# Designing a minibinder for photosystem II extrinsic protein V

The target was photosystem II extrinsic protein V from Cyanophyceae.

Target sequence: LTEELRTFPINAQGDTAVLSLKEIKKGQQVFNAACAQCHALGVTRTNPDVNLSPEALALATPPRDNIAALVDYIKNPTTYDGFVEISELHPSLKSSDIFPKMRNISEDDLYNVAGYILLQPKVRGEQWG

Starting binder sequence: GAARTAKEERELERLWRELRQLKAEIRAVDKKLQAVEAANAKGPSAANKKQIRELEKIIDEYEADIFKVVHQIFRILFIPRR

Co-folded model of the target and the binder:
Amino acid sequence: LTEELRTFPINAQGDTAVLSLKEIKKGQQVFNAACAQCHALGVTRTNPDVNLSPEALALATPPRDNIAALVDYIKNPTTYDGFVEISELHPSLKSSDIFPKMRNISEDDLYNVAGYILLQPKVRGEQWG
Amino acid sequence: GAARTAKEERELERLWRELRQLKAEIRAVDKKLQAVEAANAKGPSAANKKQIRELEKIIDEYEADIFKVVHQIFRILFIPRR
């Protein structure tokens, strides 16, 4: 994995950051533990029309195609159009009583899993999403 | 979009009740898991580690049931009807 492949937008303003190989590895572990039951290979098993492809993330409201936006989503999940908070129906830091695997997810874990998600289309292409 | 039918409203009511029950059950198991995790942190042992794995398996089973119910609720509430 080159440094260029590990470079991601961190916000909507075009700023970027490089995630280390260690951060990517931690992101993978978090994703497999807390996300992959529904999102393996970037799909959304509960709603196949909305997945984790770059195109789907960019078209969300607000767009979720950067690290800060993905981190915010995991803290405050909404419907795709952004109008309804769904923490009772989607894993989040607010709903660890229903989704206990969220109980120990740190800020660093959120950063790392967001980078892992954004990495996957770069290495898997259309097999992701 | 179209308004939900009376059948869909009854099904949604049933699904919310089931989710509340599963919520109570998984919370009880998770509280026990937290207690065993704390005991193991103070004194790691094979017995505590085995109990953690067993409780995590039970949580996985409840979580699968929760996702099933949540999927059905989400579809009724938010997936456009044809």

All structures and outcomes here came from a prediction model rather than measurement, and real binding may differ.

## The two helices and the target's loops

The first variant changed the starting binder by Trp16→Arg/Lys23→Phe/Ala64→Asn/Leu77→Gly. Trp16 had rested on target Leu89 and Lys23 on Ile98, while Ala64 and Leu77 only grazed Gln37 and Leu89, respectively. The variant ranked higher and became the parent, the design on which further substitutions were made. Phe23 lay against target Glu88 and Ile98, Asn64 hydrogen-bonded to Gln37, and Arg16 and Gly77 made no lasting contact. The ring and the hydrogen bond may both have helped, but their effects were not separated.

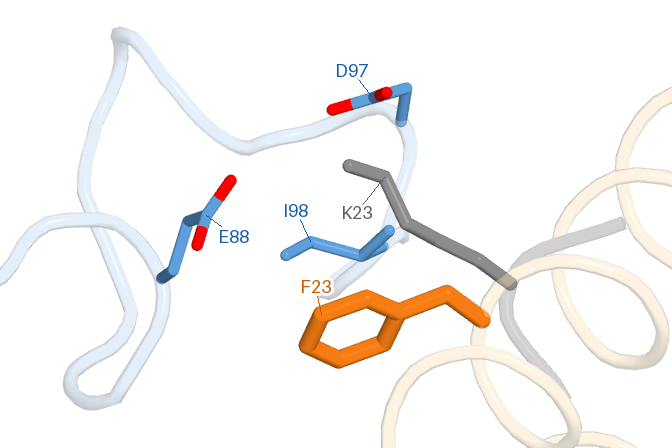
Lys23→Phe beside target Glu88, Asp97 and Ile98, with the old side chain gray, the new one orange and target residues blue. These views use one predicted model apiece and draw its polar contacts as dashes; a bond that most other predictions lack is treated as absent in the text.

Next came Glu63→Gln/Phe67→Asn/Val70→Ser/Pro80→Val. Glu63 had formed a salt bridge with target Lys101, and Phe67 had nestled among Gln37, Cys38, Thr46, Pro91 and Phe99. Val70 had touched target Thr46 and Leu89, and Pro80 had met Val84. This variant was far less likely to bind, by the model, and was dropped. It could not be placed reliably on the target, plausibly because small polar groups at 67 and 70 removed much of the hydrophobic surface of the second helix.

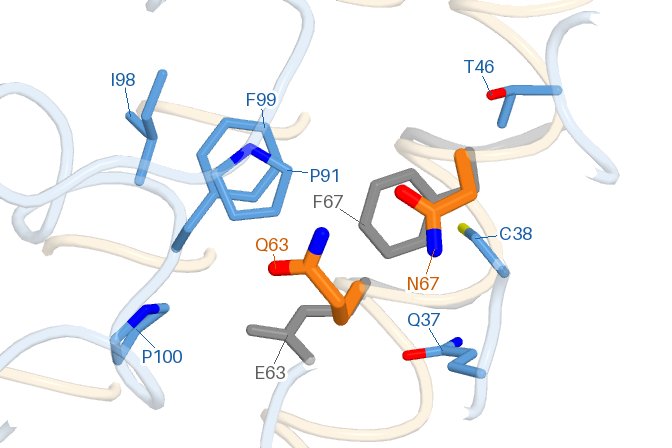
Phe67→Asn and Glu63→Gln, laid onto the parent's pose, near target Gln37, Cys38, Thr46, Pro91 and Phe99.

Arg20→His/Val70→Ile altered an arginine with no stable target contact and the valine lying on target Thr46 and Leu89. The modelled interface improved, and this became the parent. His20 hydrogen-bonded to target Glu88, and Ile70 kept the valine's contacts while also reaching Phe99, which binder Ile66 now barely met. Isoleucine's extra carbon may have filled this hydrophobic patch better, although the histidine could share the credit.

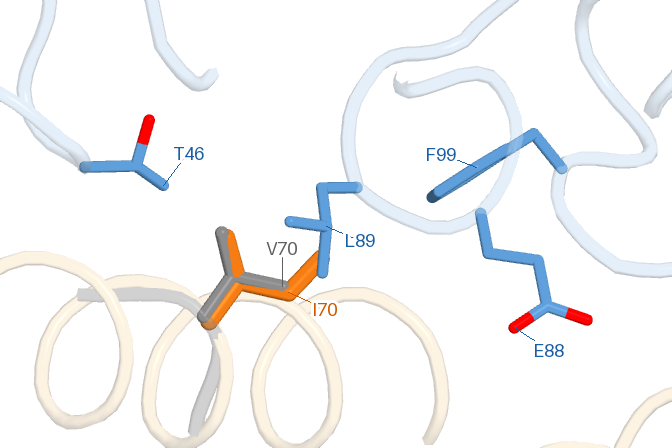
Val70→Ile with target Thr46, Glu88, Leu89 and Phe99.

In Phe23→Arg/Gln34→Arg/Asn64→Ala/Phe67→Ile, both phenylalanines were replaced, one from target Glu88 and Ile98 and the other from the pocket between Gln37 and Phe99. Gln34 had leaned on target Arg103, and Asn64 by now only brushed Gln37. The variant came out far behind in the prediction. Arg23 gained a salt bridge and a backbone hydrogen bond with target Glu88, but Ile67 held only Gln37 and Cys38, Ala64 lost contact, and Arg34 brought positive charge close to Arg103. An underfilled pocket and charge repulsion probably outweighed the gains.

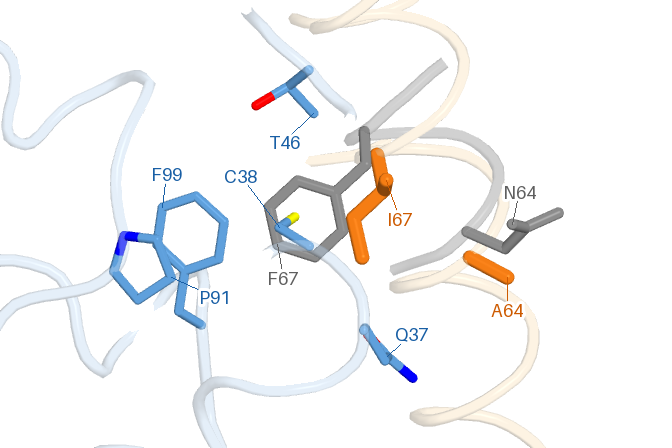
Phe67→Ile and Asn64→Ala with target Gln37, Cys38, Thr46, Pro91 and Phe99.

Asn64→Asp, on its own, put a charge on the side chain that skimmed target Gln37. The ranking hardly moved, so the parent stayed. Asp64 touched Gln37 just as lightly, suggesting that little depended on it here. Binder His71 gained hydrogen bonds to the backbone of target Arg45 and Thr46, and a contact with Pro48, to no net benefit.

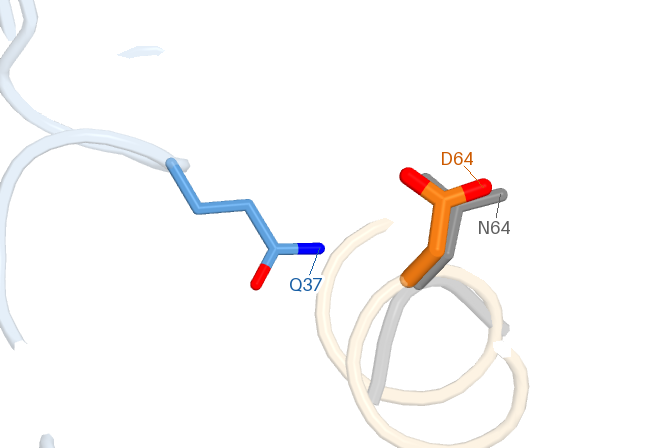
Asn64→Asp beside target Gln37.

## The binder's tail and aromatic contacts

Phe78→Ile/Pro80→Gly changed the loop after the second helix, where Phe78 had rested on target Leu89 and Pro80 had grazed Asp81. The variant finished level in the prediction and was not kept. Ile78 only brushed target Thr79 and Leu89, and Gly80 made no lasting contact, but binder Arg81 now met Thr79 and formed a salt bridge with target Asp81. The tail seemed able to trade one contact for another.

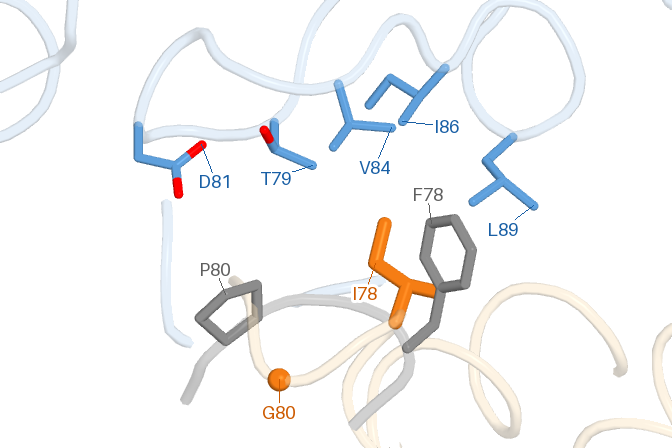
Phe78→Ile and Pro80→Gly near target Thr79, Asp81, Val84, Ile86 and Leu89.

Phe23→His/Phe67→Tyr exchanged the ring on target Glu88 and Ile98 and the ring in the pocket by Phe99. By the model, binding was about as likely as before, and the parent was retained. Each new ring kept its predecessor's partners, so both sites apparently had room for a polar group on a flat side chain.

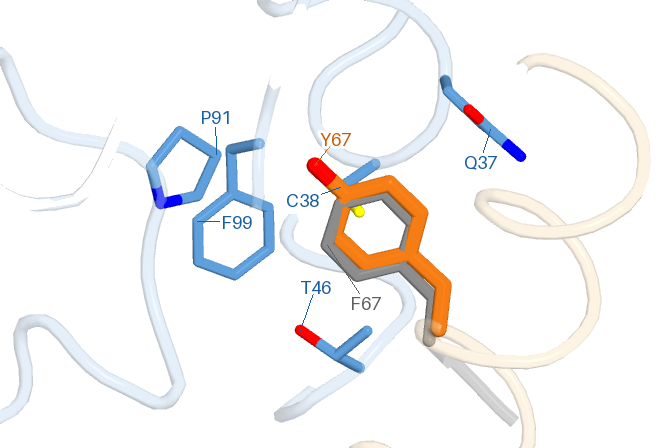
Phe67→Tyr among target Gln37, Cys38, Thr46, Pro91 and Phe99.

## The acidic face opposite Arg103

The next variant was Phe23→Tyr/Asp30→Trp/His71→Ala/Phe74→Tyr. Phe23 had covered target Glu88 and Ile98, and Asp30 had touched Pro100 and paired with Arg103. His71 had rested on target Thr46, and Phe74 on Thr46, Asn47 and Leu89. The modelled interface deteriorated, and the variant was set aside. Tyr23 hydrogen-bonded to the backbone of target Glu88 and Ala71 still met Thr46, but Tyr74 and binder Phe78 both lost Leu89. Trp30 lay on target Asp97 and Pro100 without the salt bridge. That loss may have mattered, even though binder Glu56 now paired with Arg103.

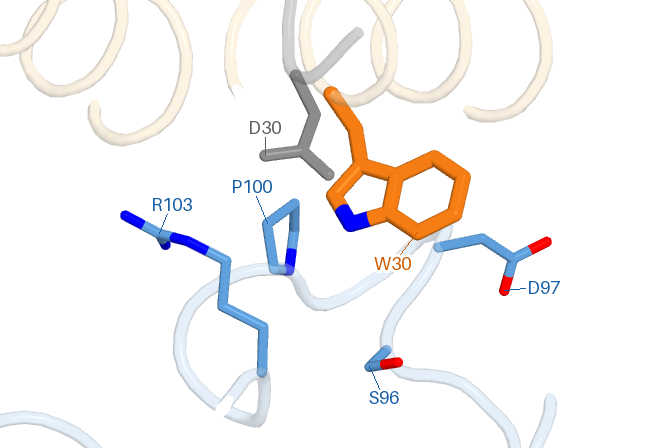
Asp30→Trp with target Ser96, Asp97, Pro100 and Arg103.

Glu37→Leu replaced the binder's other salt-bridge partner for target Arg103. This variant ranked lower and was discarded. Leu37 found no stable contact, and with nothing else substituted, the missing charge pair was the likely cause.

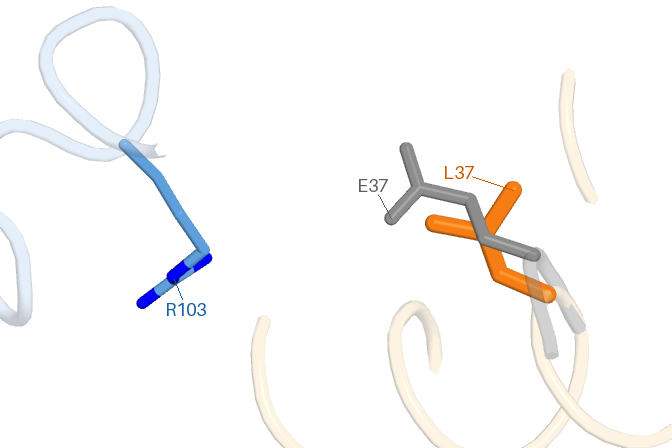
Binder Glu37→Leu opposite target Arg103.

Arg27→Tyr/Asp30→Glu changed neighbouring turns of the first helix. Arg27 had paired with target Asp97 and lain on Ile98, while Asp30 had engaged Pro100 and Arg103. The variant fell far behind the parent in the prediction, with no dependable placement on the target. Glutamate kept the negative charge, so its extra length, the bulk of tyrosine or both may have been responsible.

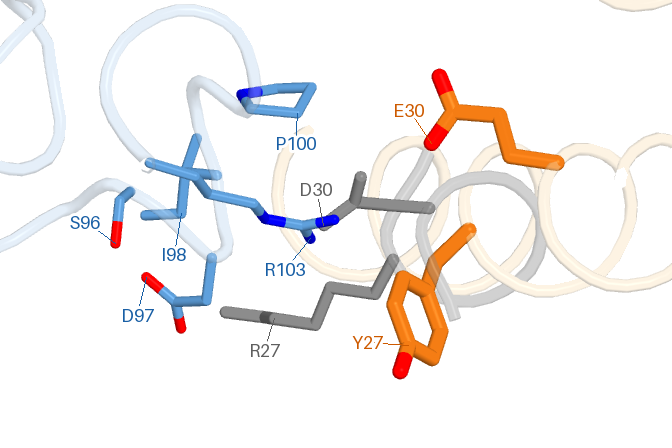
Arg27→Tyr and Asp30→Glu near target Asp97, Ile98, Pro100 and Arg103.

## Around Ile98, Phe99 and Lys101

Glu63→Ala cut back the side chain that lay along target Lys101 and formed a salt bridge with it. The modelled interface was about as good as before, and the parent stood. Ala63 merely brushed target Gln37, and binder Phe78 slipped off Leu89. Unlike the salt bridge from binder Glu37, this one seemed to contribute little.

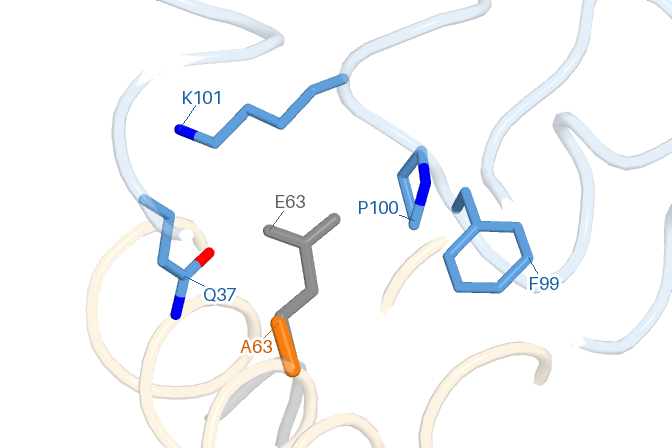
Glu63→Ala near target Gln37, Phe99, Pro100 and Lys101.

Leu19→Phe/Ile26→Lys/Leu33→Ala/Ile70→Val altered hydrophobic residues on both helices. Leu19 had skimmed target Glu88 and Leu89, and Leu33 had skimmed Arg103. Ile26 had sat on target Ile98 and Pro100, and Ile70 on Thr46, Leu89 and Phe99. The model judged binding far less likely and gave no trustworthy arrangement, so the variant was dropped. Earlier parents had managed with Val70, which made the charge placed against Ile98 and Pro100 a stronger suspect, though it was not tested alone.

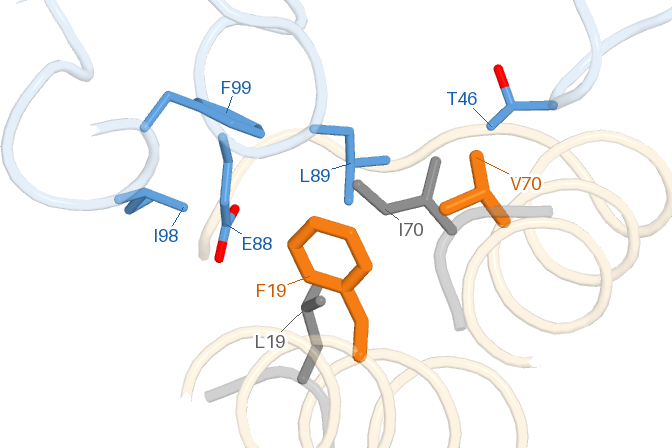
Ile70→Val and Leu19→Phe with target Thr46, Glu88, Leu89, Ile98 and Phe99.

Phe23→Leu swapped the ring on target Glu88 and Ile98 for a branched hydrophobic side chain. It ranked far lower and was not kept. No reliable complex emerged, so contacts could not explain the result. Since histidine had been tolerated here, hydrophobicity alone did not appear to be what the site required.

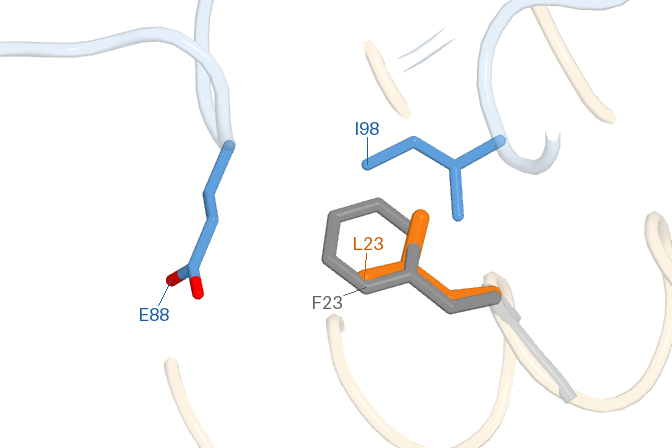
Phe23→Leu beside target Glu88 and Ile98.

Arg27→Gln removed the charge that paired with target Asp97, from a side chain also lying on Ile98. The prediction was essentially unchanged, as was the choice of parent. Gln27 hydrogen-bonded to Asp97 and still touched Ile98, although binder Phe23 lost its contact with Glu88. A neutral hydrogen-bond donor could apparently stand in for arginine.

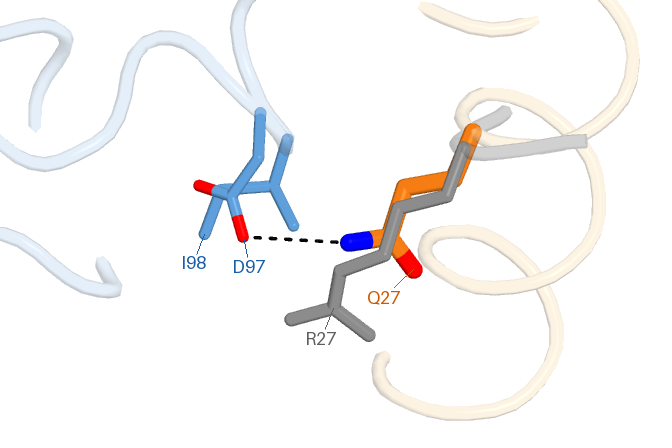
Arg27→Gln with target Asp97 and Ile98.

## From Thr46 and Leu89 to Lys101

Ile26→Leu/Glu37→Gly/Ile66→Lys/Phe74→His spanned much of the interface. Ile26 had rested on target Ile98 and Pro100, Glu37 had paired with Arg103, Ile66 had grazed Ile98 and Phe99, and Phe74 had covered Thr46, Asn47 and Leu89. The modelled interface deteriorated sharply, and the variant was discarded. Lys66 met target Phe99 and hydrogen-bonded to the Ile98 backbone, but Leu26 barely reached Ile98, His74 lost Leu89, and binder Phe67 lost Pro91. Gly37 gave up a salt bridge whose removal had already been costly, and the looser packing probably added to the damage.

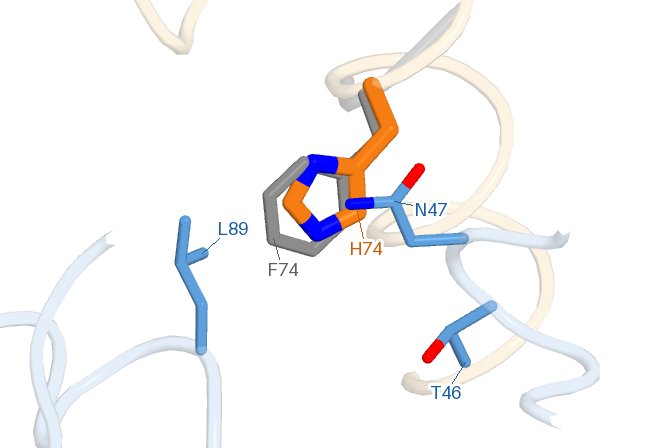
Phe74→His with target Thr46, Asn47 and Leu89.

Another variant carried Arg16→Tyr/Phe23→Gln/Lys42→Arg/Phe74→Leu. Arg16 and Lys42 had no stable target contacts, whereas Phe23 had lain on target Glu88 and Ile98, and Phe74 on Thr46, Asn47 and Leu89. It ranked about even with the parent, which was kept. Gln23 held only target Ile98, Leu74 held only Thr46, and Arg42 stayed clear. Tyr16 brushed target Glu88 and Leu89, and binder Leu19 settled onto Glu88, perhaps compensating. Neither ring was indispensable in this setting, and why glutamine was tolerated at 23 when leucine was not remained unclear.

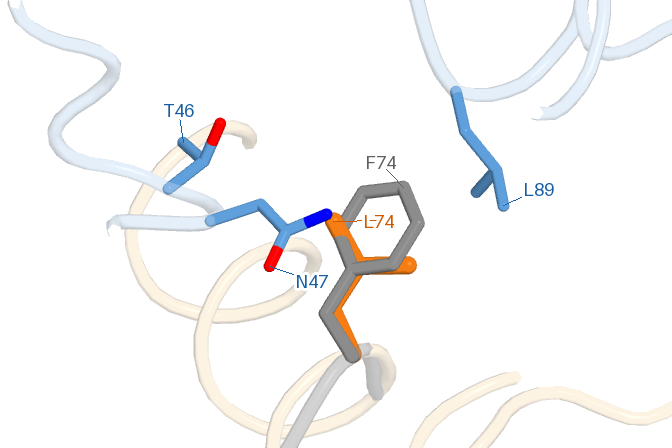
Phe74→Leu with target Thr46, Asn47 and Leu89.

Glu63→Tyr again replaced the glutamate paired with target Lys101. This variant came out ahead in the prediction and became the parent. Tyr63 lay against target Gln37, Phe99, Pro100 and Lys101 and hydrogen-bonded to the backbone of Phe99 and Lys101, while binder Asp60 gained a backbone hydrogen bond with Gln37. Because alanine had made little difference, the gain probably came from the ring filling space and its hydroxyl reaching the backbone, rather than from removing the charge.

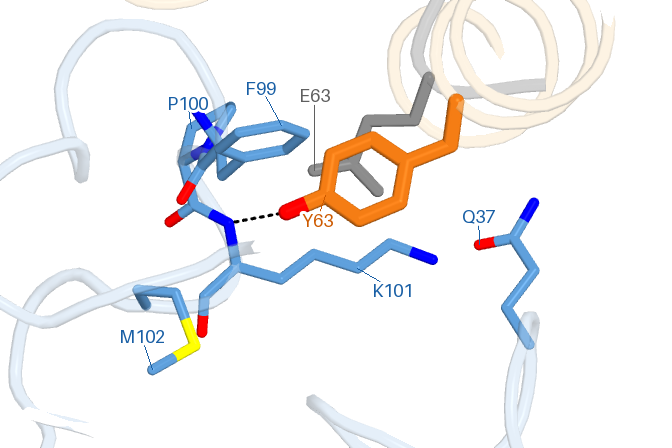
Glu63→Tyr with target Gln37, Phe99, Pro100, Lys101 and Met102.

His20→Phe/Gln34→Glu/Asn64→Asp/Phe74→Ala followed. His20 had grazed target Glu88, Gln34 had leaned on Arg103, Asn64 now hydrogen-bonded to Gln37 and Arg45, and Phe74 had covered Thr46, Asn47 and Leu89. The variant ranked far lower, could not be positioned with confidence and was dropped. Alanine may have left too little bulk at 74, where leucine had sufficed. Asp64, though harmless earlier, may also have disturbed the newer hydrogen bonds.

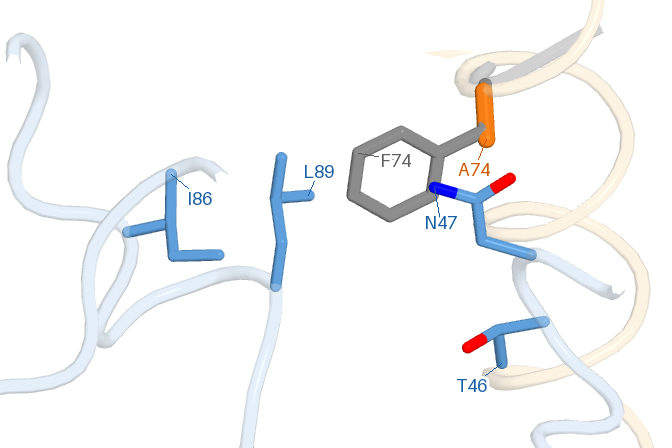
Phe74→Ala, laid onto the parent's pose, near target Thr46, Asn47, Ile86 and Leu89.

## The whole interface

The best design was the Glu63→Tyr variant, which carried Trp16→Arg/Arg20→His/Lys23→Phe/Glu63→Tyr/Ala64→Asn/Val70→Ile/Leu77→Gly relative to the start. By the model, it was far more likely to bind than the starting binder, and its interface was predicted with confidence.

Final binder sequence: GAARTAKEERELERLRRELHQLFAEIRAVDKKLQAVEAANAKGPSAANKKQIRELEKIIDEYYNDIFKVIHQIFRIGFIPRR

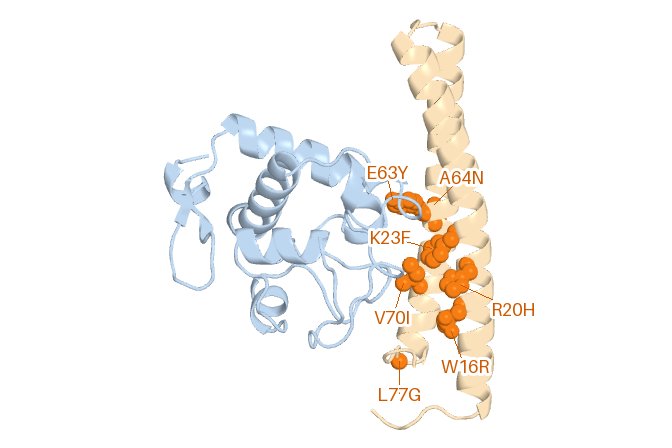
The final complex, with the target pale blue, the binder pale orange and side chains that differ from the start as orange spheres.

On the binder's second helix, the predictions favored tyrosine at 63 against target Phe99 to Lys101 and an aromatic ring at 67 by Gln37, Cys38 and Thr46. Isoleucine at 70 and a sizeable hydrophobic residue at 74 covered the region around target Thr46 and Leu89, though the support for 67, 70 and 74 came from combined substitutions.

On the first helix, they favored Phe23 and Ile26 over target Ile98, a long hydrogen-bond donor at 27 facing Asp97, and Asp30 and Glu37 opposite Arg103, with Glu37 the best supported of that pair. The binder's tail appeared more forgiving.

The predictions argued most directly against leucine at 23 or 37. Less certainly, they disfavored non-aromatic residues at 67, alanine at 74, lysine at 26, the Tyr27/Glu30 pair and added positive charge beside target Arg103.